# Editing a minibinder against a nuclease from Alphaproteobacteria

Target nuclease: MKNRLLAVSSAVLLAFGYTSSSAQEGPTEPAYLYTAEVTNVVDGDTIDVDIDLGFYIMLKNQRIRLVGIDAPEKRGESRVAGKAATVFLRDLIDGKSIILKTKKGRDDADRSDSFGRWLGVVYLDGIDINQALIDAGHAVEDIRD

Starting minibinder: QSESQKKANEIAEKILKELKENPDYKDKIIKAFQNSKSLKEAAEALKKEFGIKDAIQAIIVAGKVFLALAKEYGENGEMDFILDAFLN

In silico complex, binder last:
């Protein structure tokens, strides 16, 4: 027999697409991942969202700064680059349901800036949108975040 | 990076290489942007032409190509004009 009747390993569990031979570890801290609806793209690193907190609670009209990146300003000498980043981000994610990962501060609270923007990473269909902006040339890495 | 992002980047690099080597190709791509009301719409045109299977990949490709035309291929003014149309 090819598998020795699968006596060596979790042969029964292969029929269900996973193994149970390893211990499962749950998280030791919250992941801070939320479903959110993109309602507006402000510029190349700022969006507005409605955030699903679970329990039938929607946190409406929240402004998110895409953490770890810096997009060009839409005005002045960087006008073309800033408008291009805005159009790219808008046409990629506007009106879509995304996964938002918020960034925590040193006191384990969600971090915001002086304008009330939450800091976060945006995922669409498994794609890190913060990184996609950098990879497409529309933003640069900002390590100050 | 996801496998989807890697594939989009590969397609974009192939288009950018062709733009560098073929002026008629550059004009064709600029025409596709000029004839579109949004980057998403231009991405759909590129999707069909290059056999891109995923809409998100197509937008990533279109965005990279657009920026290269503005910054590296002497089309900054034309791309600025197109951006104003997209933002309306």
């Amino acid at each position: 027999m090819k598998n020795r009747l699968l006596a060596v390993s979790s042969a029964v569990l292969l029929a269900f697409g996973y193994t149970s031979s390893s211990a499962q570890e749950g998280p030791t801290e919250p992941a801070y991942l939320y479903t959110a609806e993109v309602t507006n793209v402000v510029d190349g690193d700022t969006i507005d969202v409605d955030i699903d907190l679970g329990f039938y609670i929607m946190l409406k009209n929240q402004r998110i700064r895409l953490v770890g990146i810096d997009a060009p300003e839409k005005r002045g000498e960087s006008r073309v680059a800033g408008k291009a980043a805005t159009v790219f981000l808008r046409d990629l994610i506007d009106g879509k349901s995304i996964i938002l990962k918020t960034k925590k501060g040193r006191d384990d609270a969600d971090r915001s800036d002086s304008f009330g923007r939450w800091l976060g990473v945006v995922y669409l269909d498994g794609i890190d949108i913060n990184q996609a902006l950098i990879d497409a040339g529309h933003a640069v890495e900002d390590i100050r975040d | 990076q996801s496998e989807s992002q890697k594939k989009a980047n590969e397609i974009a690099e192939k288009i950018l290489k062709e733009l560098k080597e073929n002026p008629d190709y550059k004009d064709k791509i600029i025409k596709a942007f000029q004839n579109s009301k949004s980057l998403k719409e231009a991405a759909e045109a590129l999707k069909k032409e290059f056999g891109i299977k995923d809409a998100i990949q197509a937008i990533i490709v279109a965005g990279k190509v657009f920026l290269a035309l503005a910054k590296e291929y002497g089309e900054n003014g034309e791309m600025d004009f197109i951006l104003d149309a997209f933002l309306n």

All structures and binding outcomes here are computed rather than measured.

## Design 1: Ile56Arg

Q: Ile56Arg makes a better binder than the starting design. Agree or disagree?

A: Disagree; it is predicted to bind far worse. The binder's Ile56, in helix 4, rests against the target's Leu92, Leu124, Asp125 and Ile127. With arginine, no reliable bound arrangement emerges, probably because this largely greasy patch is a poor place to bury a charge.

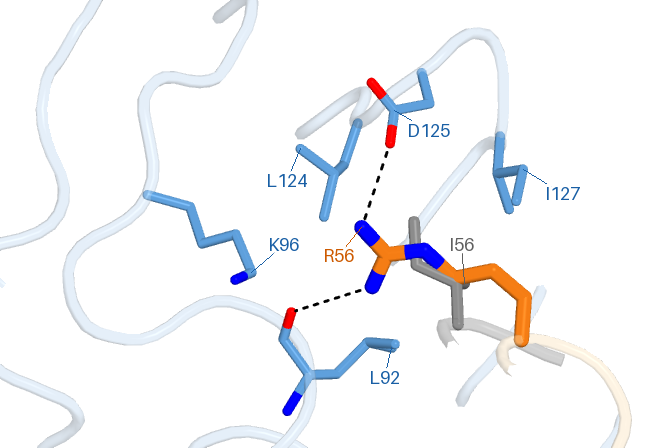
Ile56Arg, with the old side chain gray, the new one orange, and target residues including Leu92, Leu124 and Ile127 blue. Here and below, any dashes link polar atoms that lie close in one sampled model; the text counts only contacts that most of the models share.

## Design 2: Ile59Val

Q: What would you expect Ile59Val to do to binding?

A: Probably weaken it. Both side chains reach from binder helix 4 to the target's Leu92, but valine is a carbon smaller and may fill the space less snugly.

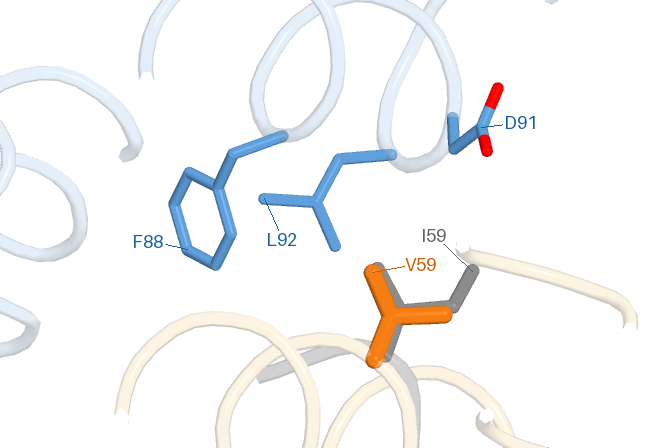
Ile59Val beside the target's Phe88, Asp91 and Leu92.

## Design 3: Gln5Leu

Q: Verdict on Gln5Leu?

A: Beneficial, by prediction. In binder helix 1, glutamine touches the target's Ile127, while leucine also reaches Gln131 and Ala132. A nonpolar side chain plausibly makes a better neighbor for Ile127. Elsewhere, binder Asp80 loses touch with target Val80. This variant becomes the working design, on which further edits are made.

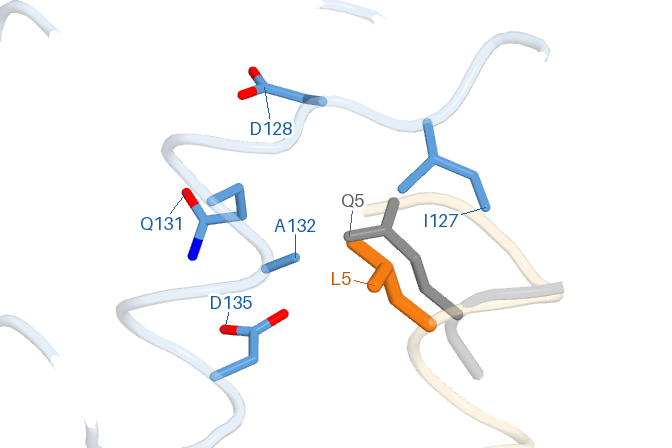
Gln5Leu with the target's Ile127, Gln131 and Ala132.

## Design 4: Glu75Arg

Q: True or false: the Glu75Arg variant binds less tightly than the working design.

A: True, as modelled. Glu75, in a binder loop, forms a salt bridge with the target's Arg79. Arginine finds no lasting partner, and repulsion between the like charges may contribute. Other contacts shift too, including a new hydrogen bond from binder Asn9 to target Asp135. Glutamate stays.

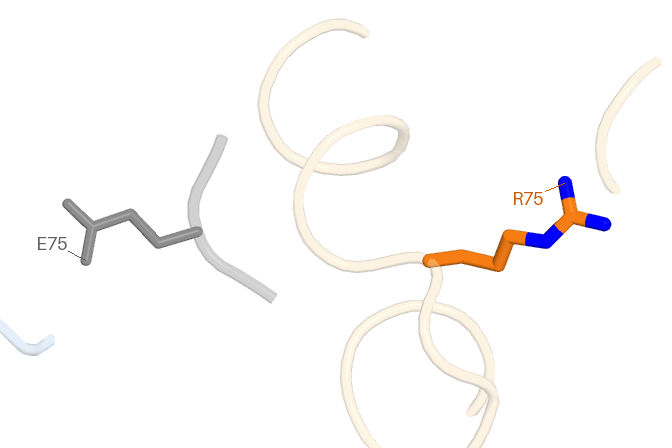
Glu75Arg, with the old binder laid onto the new pose.

## Design 5: Phe86Val

Q: Phe86Val improves on the working design. Agree or disagree?

A: Disagree; predicted binding is far worse. Phe86, in binder helix 5, lies against the target's Val87, and the valine variant has no convincing placement on the target. Being hydrophobic is apparently not enough here: a short, branched side chain may cover too little surface.

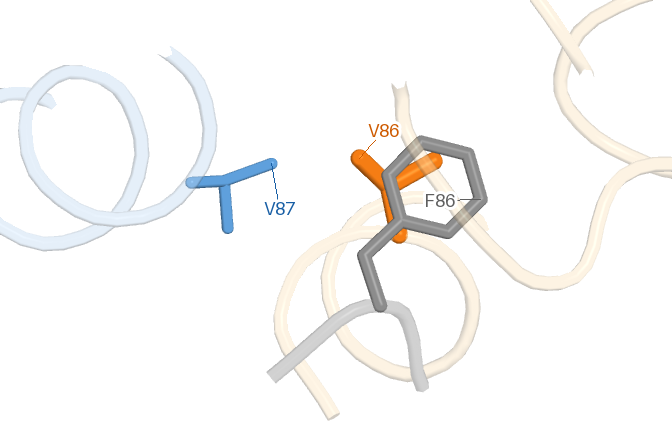
Phe86Val laid onto the earlier design's pose, beside the target's Val87.

## Design 6: Ile56Lys

Q: How would you expect Ile56Lys to affect binding, if at all?

A: It is predicted to weaken it greatly. In the working design, binder Ile56 sits against the target's Leu124, Asp125 and Ile127; with lysine, the docking becomes uncertain. As with arginine, the nearby aspartate seems unable to compensate for putting a positive charge among nonpolar side chains.

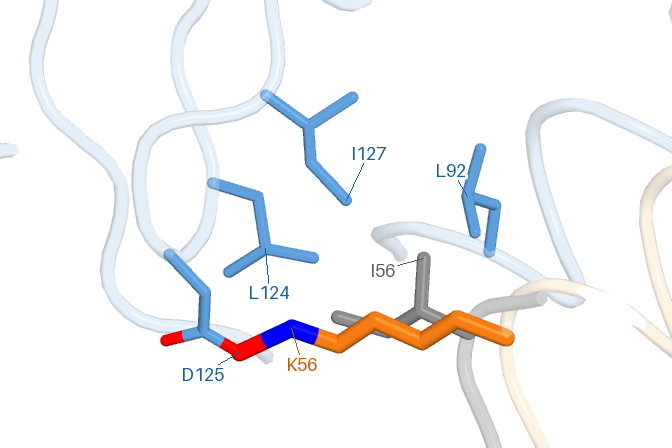
Ile56Lys with the target's Leu92, Leu124, Asp125 and Ile127.

## Design 7: Leu87Phe

Q: What is the verdict on Leu87Phe?

A: Neutral, as computed. Leu87, in binder helix 5, meets the target's Lys83, Thr86 and Val87. Phenylalanine keeps these, reaches target Lys74 and adds a backbone hydrogen bond to Arg90. Losses elsewhere may offset the gains: binder Ile60 leaves target Phe88, and binder Glu75 leaves target Arg79. Leucine stays.

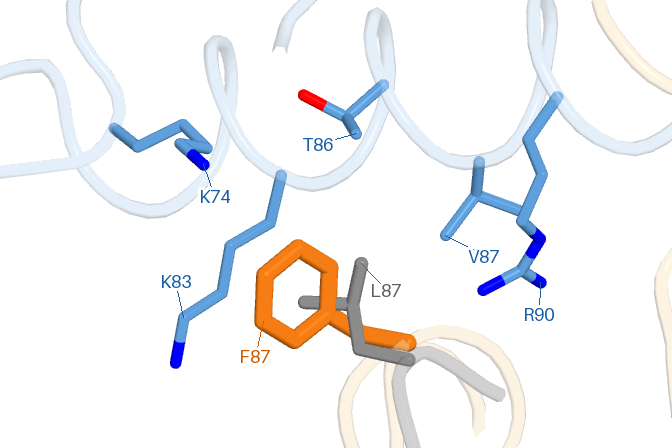
Leu87Phe among the target's Lys74, Lys83, Thr86, Val87 and Arg90.

## Design 8: Asn76Trp

Q: True or false: Asn76Trp loosens the binder's hold.

A: False; predicted binding is roughly equal. The binder's loop residue Asn76 only grazes the target's Arg79, whereas tryptophan settles against Val80 and Ala81. Among other shifts, binder Glu75 loses its salt bridge, so the edit may simply trade one interaction for another. It is not kept.

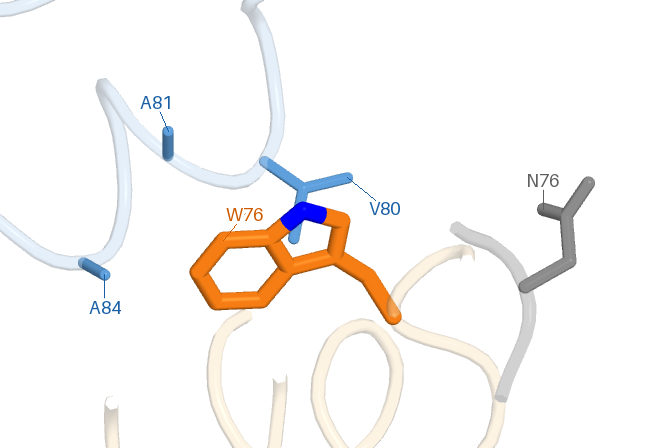
Asn76Trp near the target's Val80, Ala81 and Ala84, with the old binder laid onto the new pose.

## Design 9: Phe86His

Q: The Phe86His variant is a better binder than the working design. Agree or disagree?

A: Disagree; it is modelled as far worse. Where phenylalanine covers the target's Val87, histidine yields no trustworthy complex. A ring alone evidently does not suffice, and this one is probably too small or too polar.

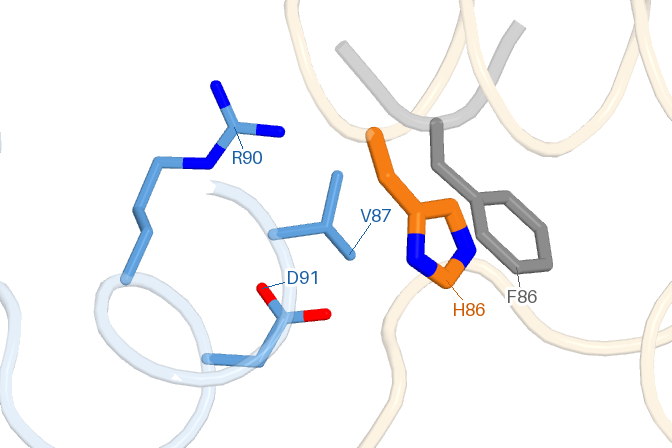
Phe86His with the target's Val87, Arg90 and Asp91.

## Design 10: Gly74Ala

Q: What should Gly74Ala do to the strength of binding?

A: Weaken it sharply, the prediction says. The binder's Gly74 just brushes the target's Val80, and alanine makes no lasting contact. Neighboring Glu75 loses its salt bridge to target Arg79, but other variants lose that without an overall penalty. The contacts leave the size of the drop unexplained; perhaps the loop needs a backbone shape that glycine adopts more easily.

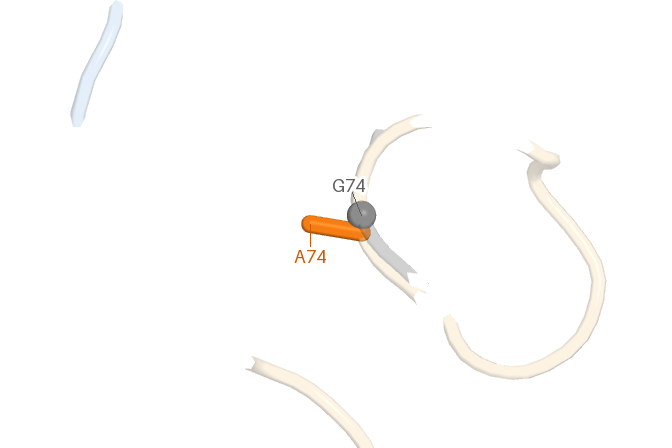
A close-up of Gly74Ala in the binder.

## Design 11: Leu39Asn

Q: Verdict on Leu39Asn?

A: Highly detrimental to predicted binding. Leu39, in binder helix 3, nestles against the target's Val87, Phe88 and Asp91. Asparagine retains the contact and backbone hydrogen bond with Asp91 but loses Val87 and Phe88. That suggests hydrophobic packing is what makes this position valuable.

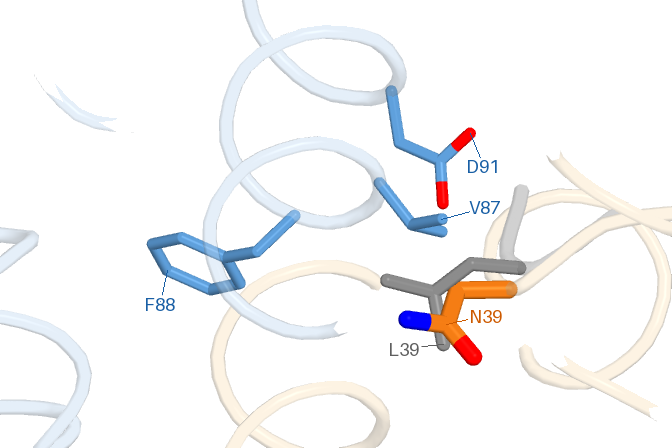
Leu39Asn beside the target's Val87, Phe88 and Asp91.

## Design 12: Leu87Val

Q: True or false: the Leu87Val variant binds less tightly than the working design.

A: True, by prediction. Valine still touches the target's Lys83 and gains a backbone hydrogen bond to Arg90, but no longer reaches target Thr86 or Val87. The changes elsewhere match those seen with phenylalanine at this position, which points to valine's shorter reach as the likely cost.

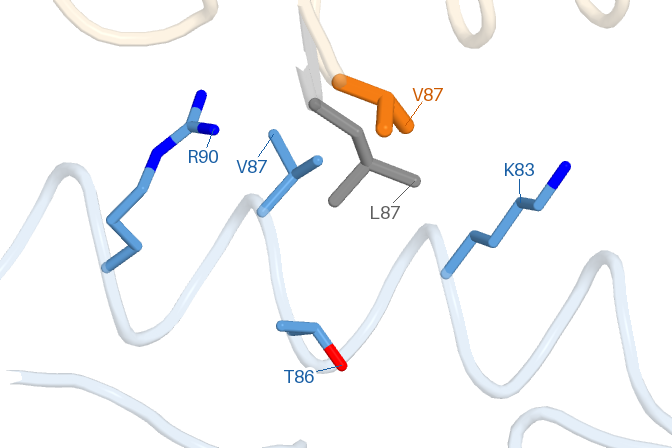
Leu87Val with the target's Lys83, Thr86, Val87 and Arg90.

## Design 13: Leu5Pro

Q: Leu5Pro makes a better binder. Agree or disagree?

A: Disagree; computed binding is about equal. Proline keeps the target's Ile127 but gives up Gln131 and Ala132, while binder Asp80 regains target Val80. Leucine's advantage over glutamine may therefore owe more to nonpolar character than to extra reach. Proline is also often tolerated near the start of a helix, as here. The working design keeps leucine.

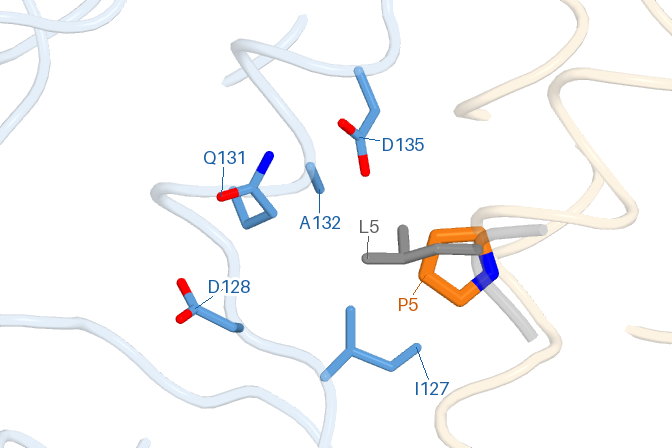
Leu5Pro near the target's Ile127, Gln131 and Ala132.

## Design 14: Ser38Ile

Q: What effect would you expect from Ser38Ile?

A: Much weaker predicted binding. Ser38, in the loop before binder helix 3, has only a glancing contact with the target's Asp91, yet isoleucine leaves the binding mode unresolved. That contact hardly explains the result. Serine often caps the start of a helix, so it may steady the binder's Leu39 in a way isoleucine cannot.

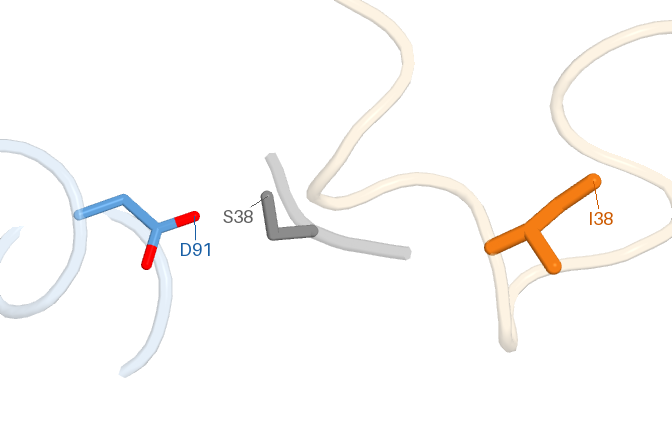
Ser38Ile laid onto the earlier design's pose, beside the target's Asp91.

## Design 15: Phe86Trp

Q: What is the verdict on Phe86Trp?

A: Beneficial, as modelled. Tryptophan stays against the target's Val87 and restores a backbone hydrogen bond to Arg90 seen in the starting design. Binder Asp80 also regains target Val80. Together with the valine and histidine results, this suggests a preference for a large, mostly nonpolar ring. Phe86Trp joins Gln5Leu in the working design.

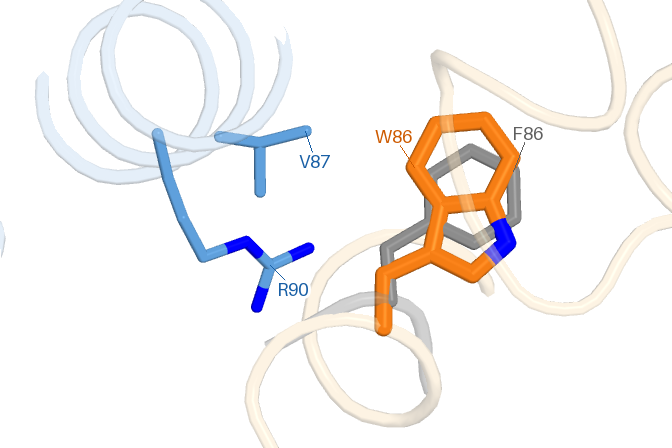
Phe86Trp with the target's Val87 and Arg90.

## Design 16: Ala43Gly

Q: True or false: Ala43Gly weakens binding relative to the working design.

A: False; the predictions are roughly equal. Neither residue makes a persistent contact with the target, and binder helix 3 seems to tolerate the more flexible glycine. Alanine stays.

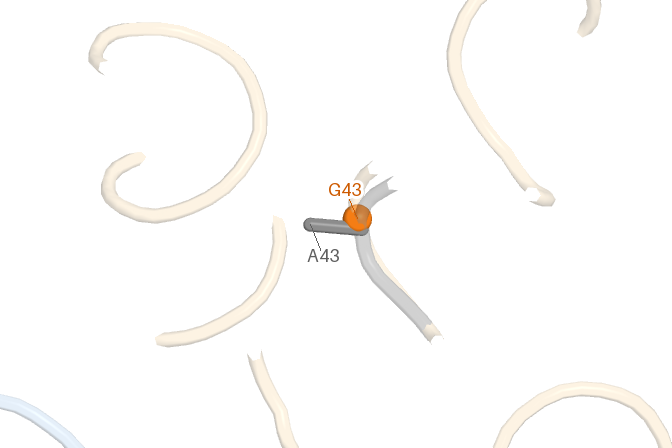
A close-up of Ala43Gly in the binder.

## Design 17: Gly63Leu

Q: Gly63Leu improves on the working design. Agree or disagree?

A: Disagree; it is predicted to bind far worse. Gly63 brings binder helix 4 close enough for a backbone hydrogen bond to the target's His138. With leucine, no dependable fit is found, most likely because there is no room for its side chain.

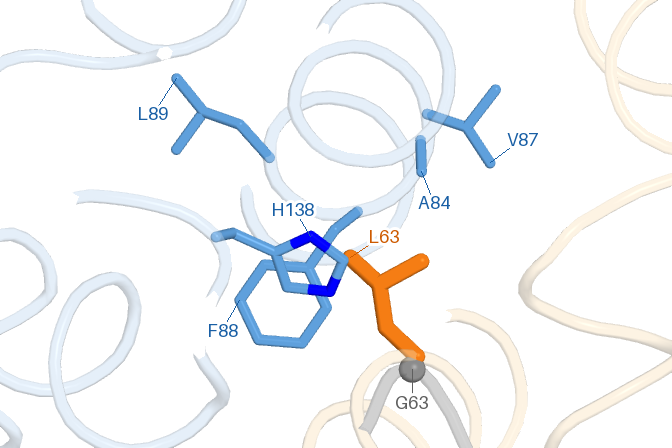
Gly63Leu laid onto the earlier design's pose, with target residues including Ala84, Phe88 and His138.

## Design 18: Asp80Glu

Q: What would you expect Asp80Glu to do to binding, if anything?

A: Probably nothing. Asp80, in binder helix 5, touches the target's Val80 and forms a salt bridge with Lys83. The longer glutamate keeps both and also bridges to target Arg79, with no predicted gain, perhaps because exposed charge pairs compete with water. Aspartate stays.

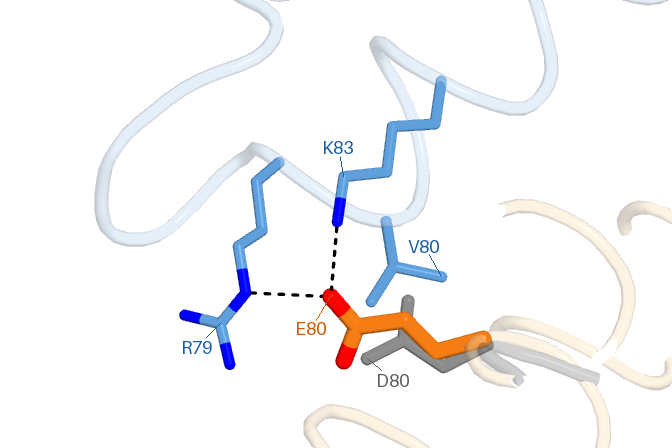
Asp80Glu beside the target's Arg79, Val80 and Lys83.

## Design 19: Gln1Ser

Q: Verdict on Gln1Ser?

A: Neutral, by prediction. At the binder's N-terminus, glutamine touches the target's Gly126 and hydrogen-bonds to the backbone of Asp128. Serine instead makes a backbone-to-backbone hydrogen bond with Gly126, apparently an even exchange. The edit is not kept.

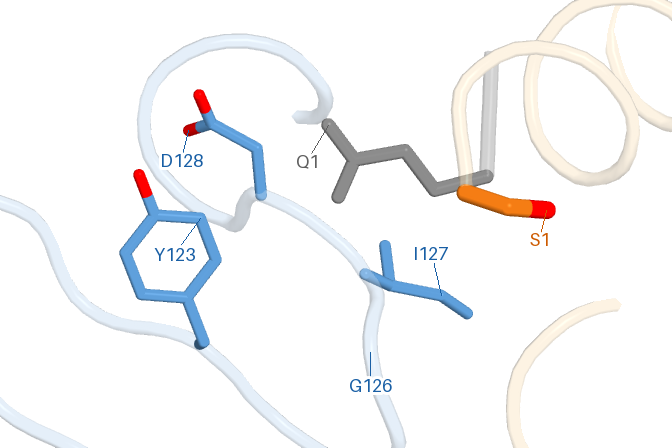
Gln1Ser with the target's Tyr123, Gly126, Ile127 and Asp128.

## The final design

The best design overall is Design 15, which carries Gln5Leu and Phe86Trp. It is predicted to bind far better than the starting design, and its interface is modelled with confidence.

Final sequence: QSESLKKANEIAEKILKELKENPDYKDKIIKAFQNSKSLKEAAEALKKEFGIKDAIQAIIVAGKVFLALAKEYGENGEMDFILDAWLN

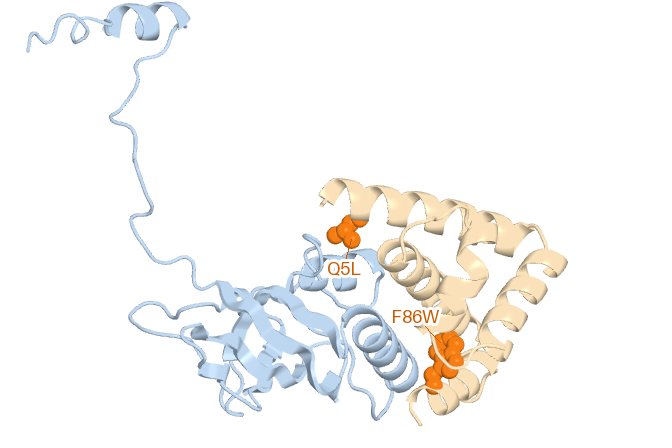
The final complex, with the target pale blue, the binder pale orange, and the Gln5Leu and Phe86Trp side chains as orange spheres.

## What this target wants from a binder

The predictions favor hydrophobic cover for the target helix that carries Val87, Phe88 and Leu92, supplied by the binder's Leu39, Ile59, Ile60, Leu83, Trp86 and Leu87. Size appears to matter: tryptophan does best at binder position 86, leucine or phenylalanine serves at 87, and isoleucine beats valine at 59. The target loop around Ile127 likewise favors nonpolar partners, with isoleucine at binder position 56 and leucine or proline at 5.

Acidic binder residues at 75, 80 and 84 pair with the target's Arg79 and Lys83, and either acid serves at 80. The predictions also favor keeping the binder's small Gly63, Gly74 and Ser38, probably for close approach and backbone shape.

They argue against positive charge at binder positions 56 and 75, smaller or more polar replacements at 39, 59, 86 and 87, and added bulk at 38, 63 and 74. Extra contacts alone do not ensure better predicted binding, so each edit needs to be judged across the whole interface.